The target was a DUF1643 domain-containing protein from Pseudomonadota.

Target sequence: MESSAIFSDCGRYRYFLSRRWENGDDCVFVGLNPSTADGSKNDATVRKCIHFARSWGFAGISLVNLYARRCRYPQALATSDDPVGPDNDLWLTSVIGGASHAIAMWGNHGARIYSEGIRRDTLVITLRSKWSCFGQTKLGAPKHPLYLPKATPLQAFSL

Starting minibinder sequence: MRVEIDNPEAFIFMAERLLKNDPEQLVKFIKRFARNPSFRKIFRRLAKKVGGEDGEIIEAVLEEVERRR

The two are predicted to dock like this:
Amino acid sequence: MESSAIFSDCGRYRYFLSRRWENGDDCVFVGLNPSTADGSKNDATVRKCIHFARSWGFAGISLVNLYARRCRYPQALATSDDPVGPDNDLWLTSVIGGASHAIAMWGNHGARIYSEGIRRDTLVITLRSKWSCFGQTKLGAPKHPLYLPKATPLQAFSL
Amino acid sequence: MRVEIDNPEAFIFMAERLLKNDPEQLVKFIKRFARNPSFRKIFRRLAKKVGGEDGEIIEAVLEEVERRR
């Protein structure tokens, strides 16, 4: 399996993570923010994304996030000076803009922050991609895959 | 920017797809990151792989970035 991750020099931001196991198209996932996965180490979220992408016949995954700030707790994003990161918009738009598929999975914390307008303008630029999700929460947010059944189907998702 | 790329093929695949679907966005991406030696090497590999007019455009952008500093 081919692996990569791109970080800021200070290490506080992860802009991009990729895993590949075959030749062919990858599946692009858009989460809230990175946790512990790096260039070689997978976390539970990355393992789930790999499982789903394999089950759908993709050859790899790319993972980008609404916020590049590496942290464990979503509330820490709200108190961060710059949770997005200086290069994240360019990474987000470049990875999504080149993709045939984009899967939203940022959850309720992303929906709250997104509804305040901070990330919506960036995602509007990426409307060329087809958007999907695993389902929506009661607040309309795209569900995180971690606790979903392995056979959960994709649904269309509208920004 | 700190690059943890064990194998650049995943990144090159993303960049090739971006070139096909949104070449202006790829140019922005190259201009932002080509000062980084790891990315400059990868973008030169991309230019060689795609060749032709697209390869020449990528090389021209890389030369422009190098001339600025």

Every structure and outcome described here was computed, and none was measured in an experiment.

The first candidate carried the binder mutations Phe11Asn and Gln25Phe, and was strongly disfavored by the calculation. In the parent sequence, Phe11 in helix 1 rested against target Trp91, while Gln25 in helix 2 hydrogen-bonded to target Thr93 and Ser94. The candidate could not be placed reliably on the target. Losing either the aromatic contact or the hydrogen bonds could have been responsible.

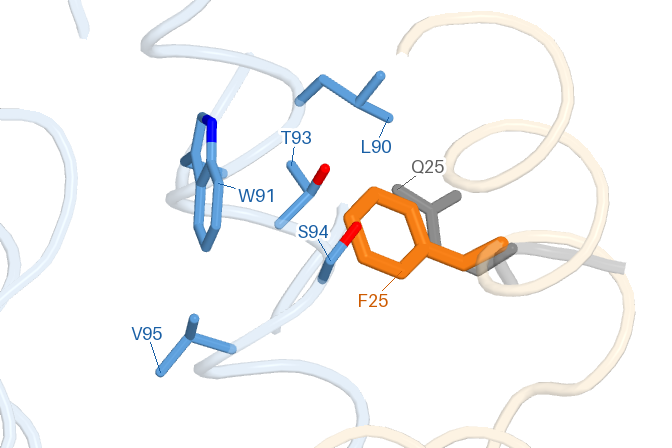
Gln25Phe is overlaid on the parent's pose near target Thr93 and Ser94, with the old side chain gray, the new one orange and target residues blue. Each close-up shows one of several predicted models, with close polar atoms joined by dashes; a bond that most other predictions lack is treated as absent in the text.

Arg2Glu with Leu18Phe was expected to reduce affinity greatly. Arg2, in the binder's strand, had paired its backbone with target Phe7, and Leu18 in helix 1 had touched target Ser94 and Gly98. Glutamate might have suited nearby target Arg70, while phenylalanine might have crowded the helix contact, but no dependable pose emerged to show either effect.

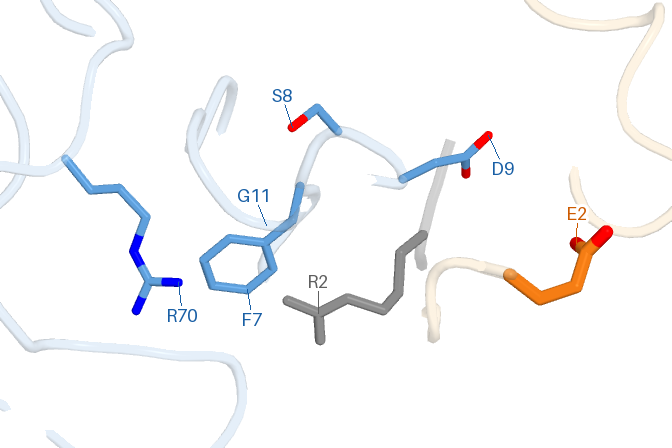
Arg2Glu is superimposed on the parent's pose beside target Phe7, Asp9 and Arg70.

Glu4Arg and Arg17Ala together were heavily disfavored. Binder Glu4 had paired with the backbone of target Ala5, close to the like-charged target Asp38. Arg17 in helix 1 had formed a salt bridge with target Asp26 and lain against target Gly98 and Ala99. The new complex was uncertain, and any charge relief at position 4 was apparently outweighed.

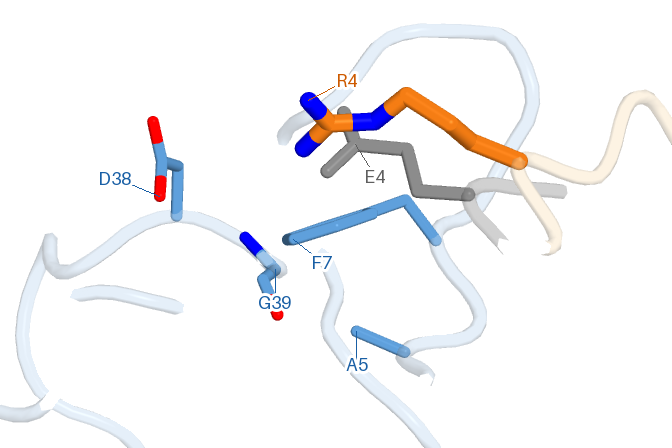
Glu4Arg is shown with target Ala5, Phe7, Asp38 and Gly39.

Arg17Leu alone was expected to reduce affinity sharply. It too left the binder's placement unresolved. Leucine can offer nonpolar contact but cannot form a salt bridge with target Asp26, which suggested that arginine's charge or reach mattered.

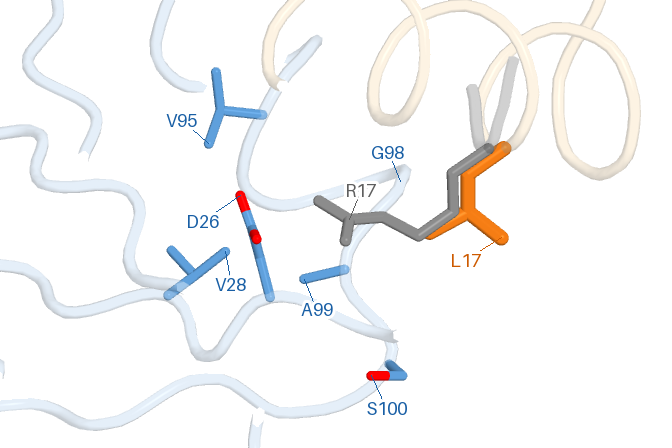
Arg17Leu appears near target Asp26, Gly98 and Ala99.

The next candidate combined Arg17Thr with Phe39Tyr, and the calculation strongly disfavored it. No reliable complex was obtained. Threonine again removed the charge facing target Asp26, while tyrosine added a hydroxyl to a helix 3 ring that had nestled against target Ile6 and Trp91. Losing Arg17 might have been enough, so the effect of tyrosine remained unknown.

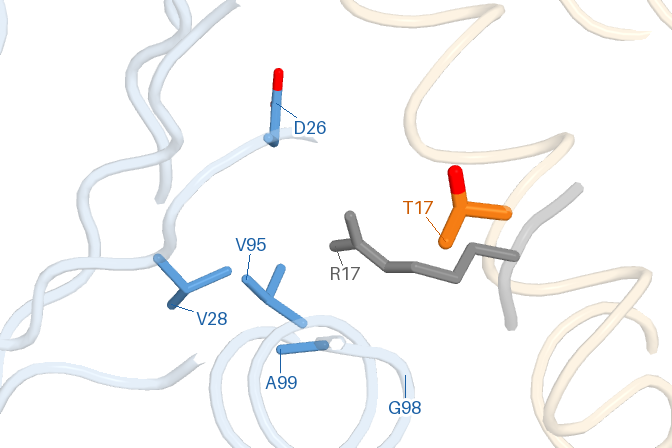
Arg17Thr is drawn with target Asp26, Val95, Gly98 and Ala99.

Asp6Glu with Phe11Leu was expected to enhance affinity greatly. In the loop after the binder's strand, Glu6 kept the backbone hydrogen bond to target Ser3. Leu11 retained the contact with target Trp91 and also reached target Phe16. Binder Gln25 meanwhile traded its hydrogen bond to target Thr93 for a packing contact. Branched leucine may have fitted between the aromatic residues better than a rigid ring, although neither mutation was tested alone. Both were carried into the new parent sequence.

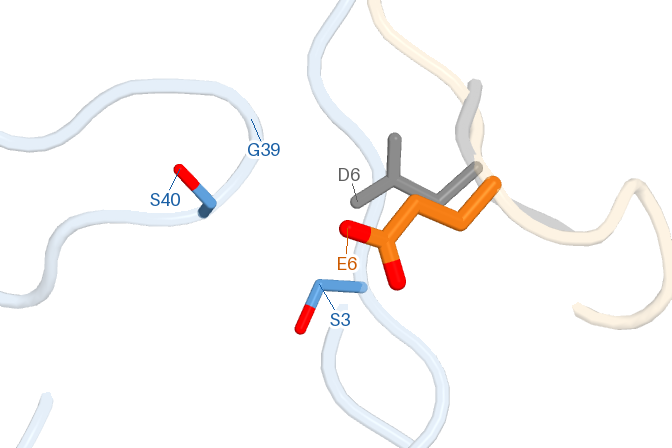
Asp6Glu is shown beside target Ser3, Gly39 and Ser40.

Arg32Lys, in helix 2, was disfavored relative to this new parent. Like arginine, lysine formed a salt bridge with target Asp87 and leaned on target Leu90, and binder Met1 even gained contact with target Trp91. These contacts did not explain the decline.

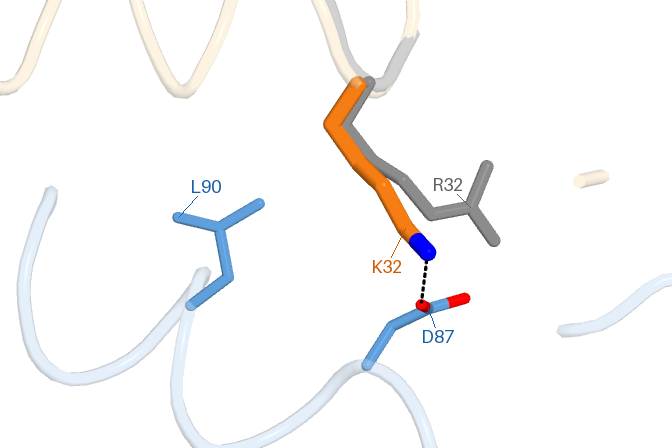
Arg32Lys appears with target Asp87 and Leu90.

At the same position, Arg32Leu was expected to reduce affinity by a wide margin. Leucine could not replace the salt bridge to target Asp87, and the binder had no trustworthy placement. Beside the milder result for lysine, this suggested that positive charge was important here.

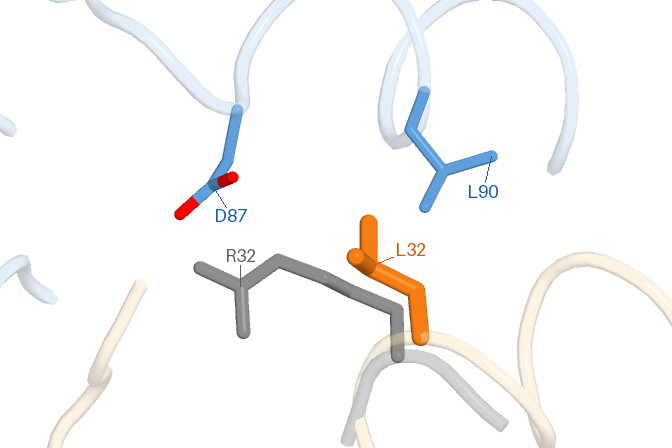
Arg32Leu is drawn next to target Asp87 and Leu90.

Asn21Arg, in helix 1, was favored by the calculation. Asparagine had touched target Gly98 and hydrogen-bonded to its backbone. Arginine gave up that bond but lay against both Gly98 and Ala99 of the target. The broader contact of its long side chain may have outweighed the approach to a like charge, target Arg128. Arg21 joined Glu6 and Leu11 in the parent sequence.

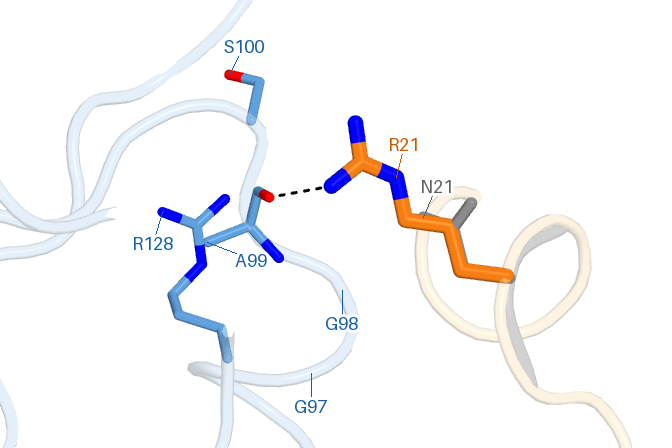
Asn21Arg is shown near target Gly98, Ala99 and Arg128.

Ala10Ile paired with Leu26Thr was strongly disfavored. Ala10 in helix 1 had only grazed target Ser4, Phe16, Ser18 and Arg20, whereas isoleucine pressed against the latter two. Position 26 in helix 2 made no lasting target contact with either side chain. Elsewhere, binder Arg2 lost a backbone hydrogen bond to target Asp9, and binder Phe13 and Gln25 lost packing against target Asp26 and Ser94, respectively. Added bulk may have displaced the binder, or threonine may have unsettled its fold.

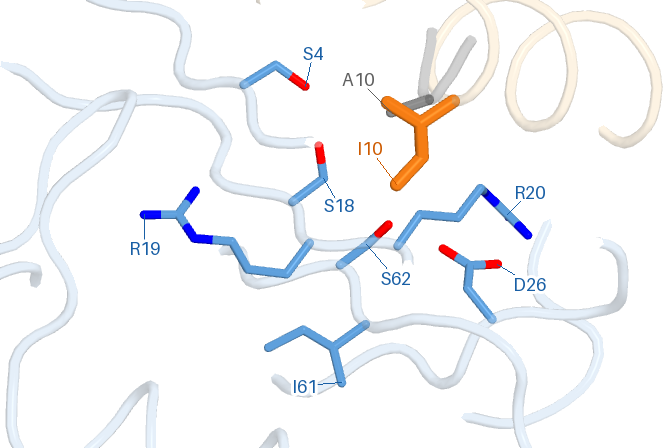
Ala10Ile appears among target Ser4, Ser18, Arg20 and Asp26.

For Arg2Met with Ala10Phe, a large reduction in affinity was expected. Neither new residue held a stable contact with the target, so position 2 no longer bonded to target Phe7 or Asp9. Hydrogen bonds from binder Glu4 to target Gly39 and from binder Glu6 to target Ser3 also disappeared. The strand seemed to have loosened at both ends, and either mutation could have contributed.

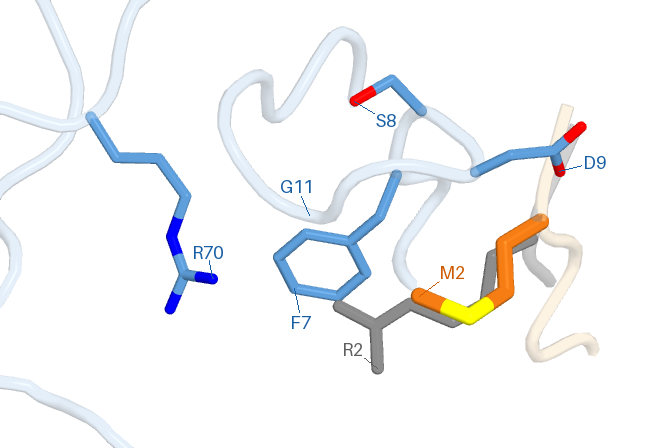
Arg2Met is drawn with target Phe7, Asp9 and Arg70.

Another candidate joined Ala10Ile to Gln25Leu and was disfavored. Here Ile10 contacted target Phe16, Ser18 and Asp26, while binder Phe13 lost touch with target Gly24. Leu25 stayed against target Thr93 but lost glutamine's packing and hydrogen bond with target Ser94. The additional contacts at position 10 thus brought no net benefit in this pairing.

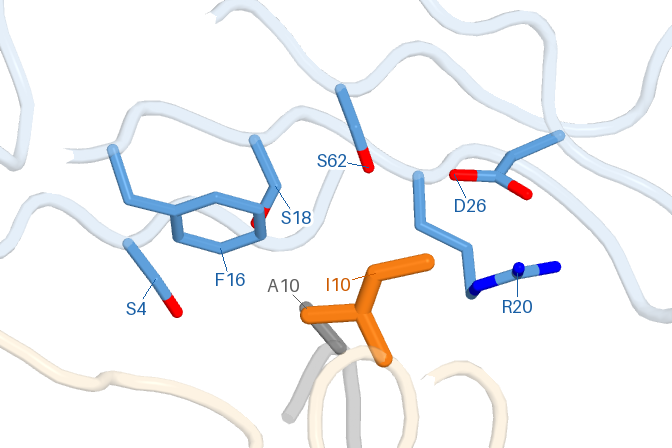
Ala10Ile is shown with target Phe16, Ser18, Arg20 and Asp26.

Ile5Glu and Phe29Trp were together expected to reduce affinity substantially. In the strand, Glu5 kept the contact with target Ser4 and added target Gly39. In helix 2, Trp29 added target Leu90 to the existing contacts with target Trp91 and Ser94. However, binder Arg2 lost its backbone hydrogen bond to target Asp9. The new charge or larger ring may have fitted poorly, but the contacts alone did not account for so large a penalty.

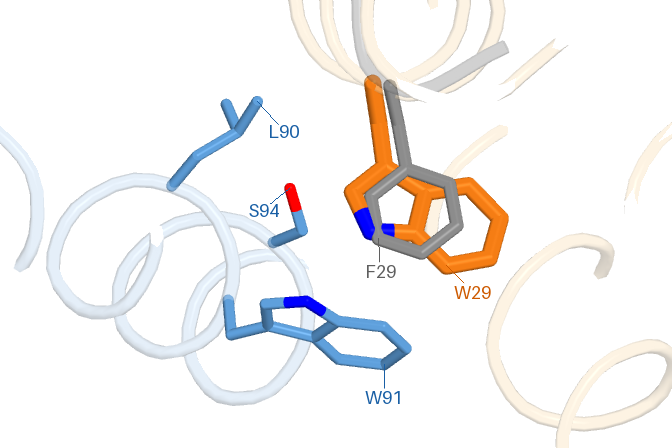
Phe29Trp appears beside target Leu90, Trp91 and Ser94.

Ala10Ile on its own was heavily disfavored by the calculation. Isoleucine now touched target Glu2 and Ser3, and binder Phe13 lost contact with target Asp26. Ile10 had found different partners in each candidate, suggesting that it had no comfortable place where alanine had fitted. The smaller penalty alongside Gln25Leu hinted that leucine had partly compensated in that background.

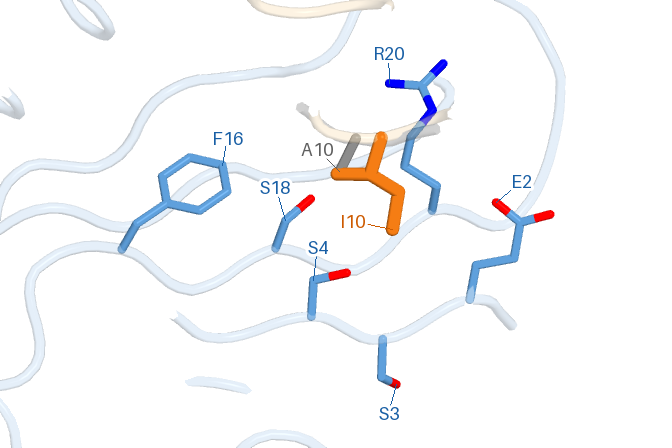
Ala10Ile is drawn near target Glu2, Ser3, Phe16 and Arg20.

Ile5Val was expected to leave affinity essentially unchanged. Valine preserved the contact with target Ser4, and neighboring binder Glu4 gained one with target Asp38. Both isoleucine and valine are nonpolar, beta-branched residues suited to strands, which probably explained the tolerance. The parent sequence kept Ile5.

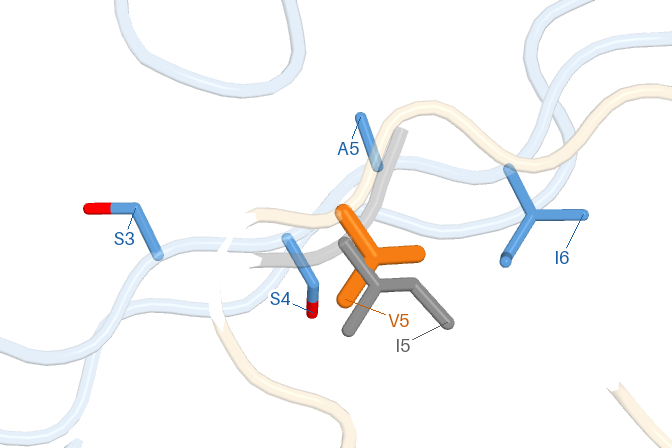
Ile5Val is shown along target Ser3, Ser4, Ala5 and Ile6.

Phe13Asn, in helix 1, was strongly disfavored. The phenyl ring had covered target Arg20, Gly24, Asp25 and Asp26, whereas asparagine merely brushed Arg20. Binder Arg2 also lost its backbone hydrogen bond to target Asp9. Although polar, this target patch seemed better served by a broad ring than by a small amide.

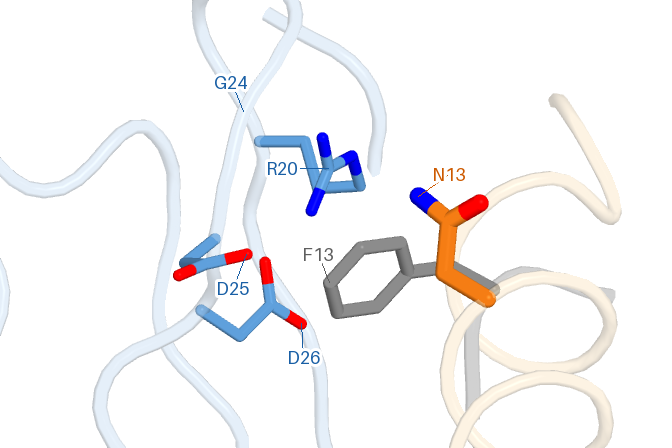
Phe13Asn appears with target Arg20, Gly24, Asp25 and Asp26.

The best design overall carried Asp6Glu, Phe11Leu and Asn21Arg. It was strongly favored over the starting sequence, and its interface was predicted with confidence.

Final sequence: MRVEIENPEALIFMAERLLKRDPEQLVKFIKRFARNPSFRKIFRRLAKKVGGEDGEIIEAVLEEVERRR

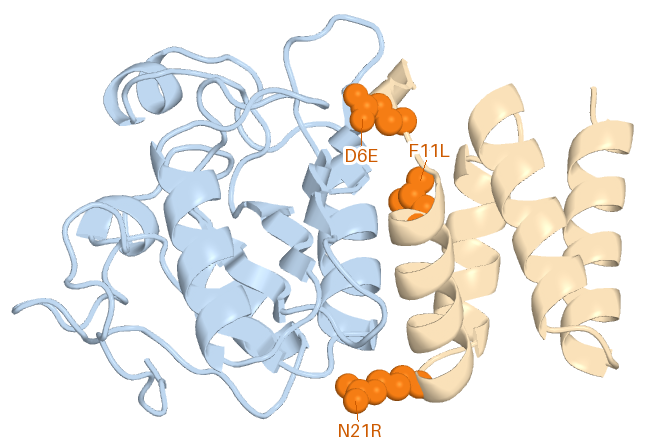
The final complex is shown with the target pale blue, the binder pale orange and the side chains from Asp6Glu, Phe11Leu and Asn21Arg as orange spheres.

For this target, the predictions favored a binder that paired its backbone at positions 2, 4 and 6 with target Phe7, Ala5 and Ser3, with isoleucine or valine at position 5. Nonpolar binder residues Leu11, Phe29, Phe33 and Phe39 gathered around target Trp91, with Leu11 favored jointly with Glu6. The calculations also preferred a broad ring at position 13, a small alanine at 10, and arginines at 21, against target Gly98 and Ala99, and at 32, opposite target Asp87. Arg17 appeared worth keeping too, although its salt bridge to target Asp26 was absent from the final model, leaving the reason uncertain. The clearest changes to avoid, according to the predictions, were adding bulk at binder position 10, putting a small polar residue at 13, and removing arginine from 17 or 32.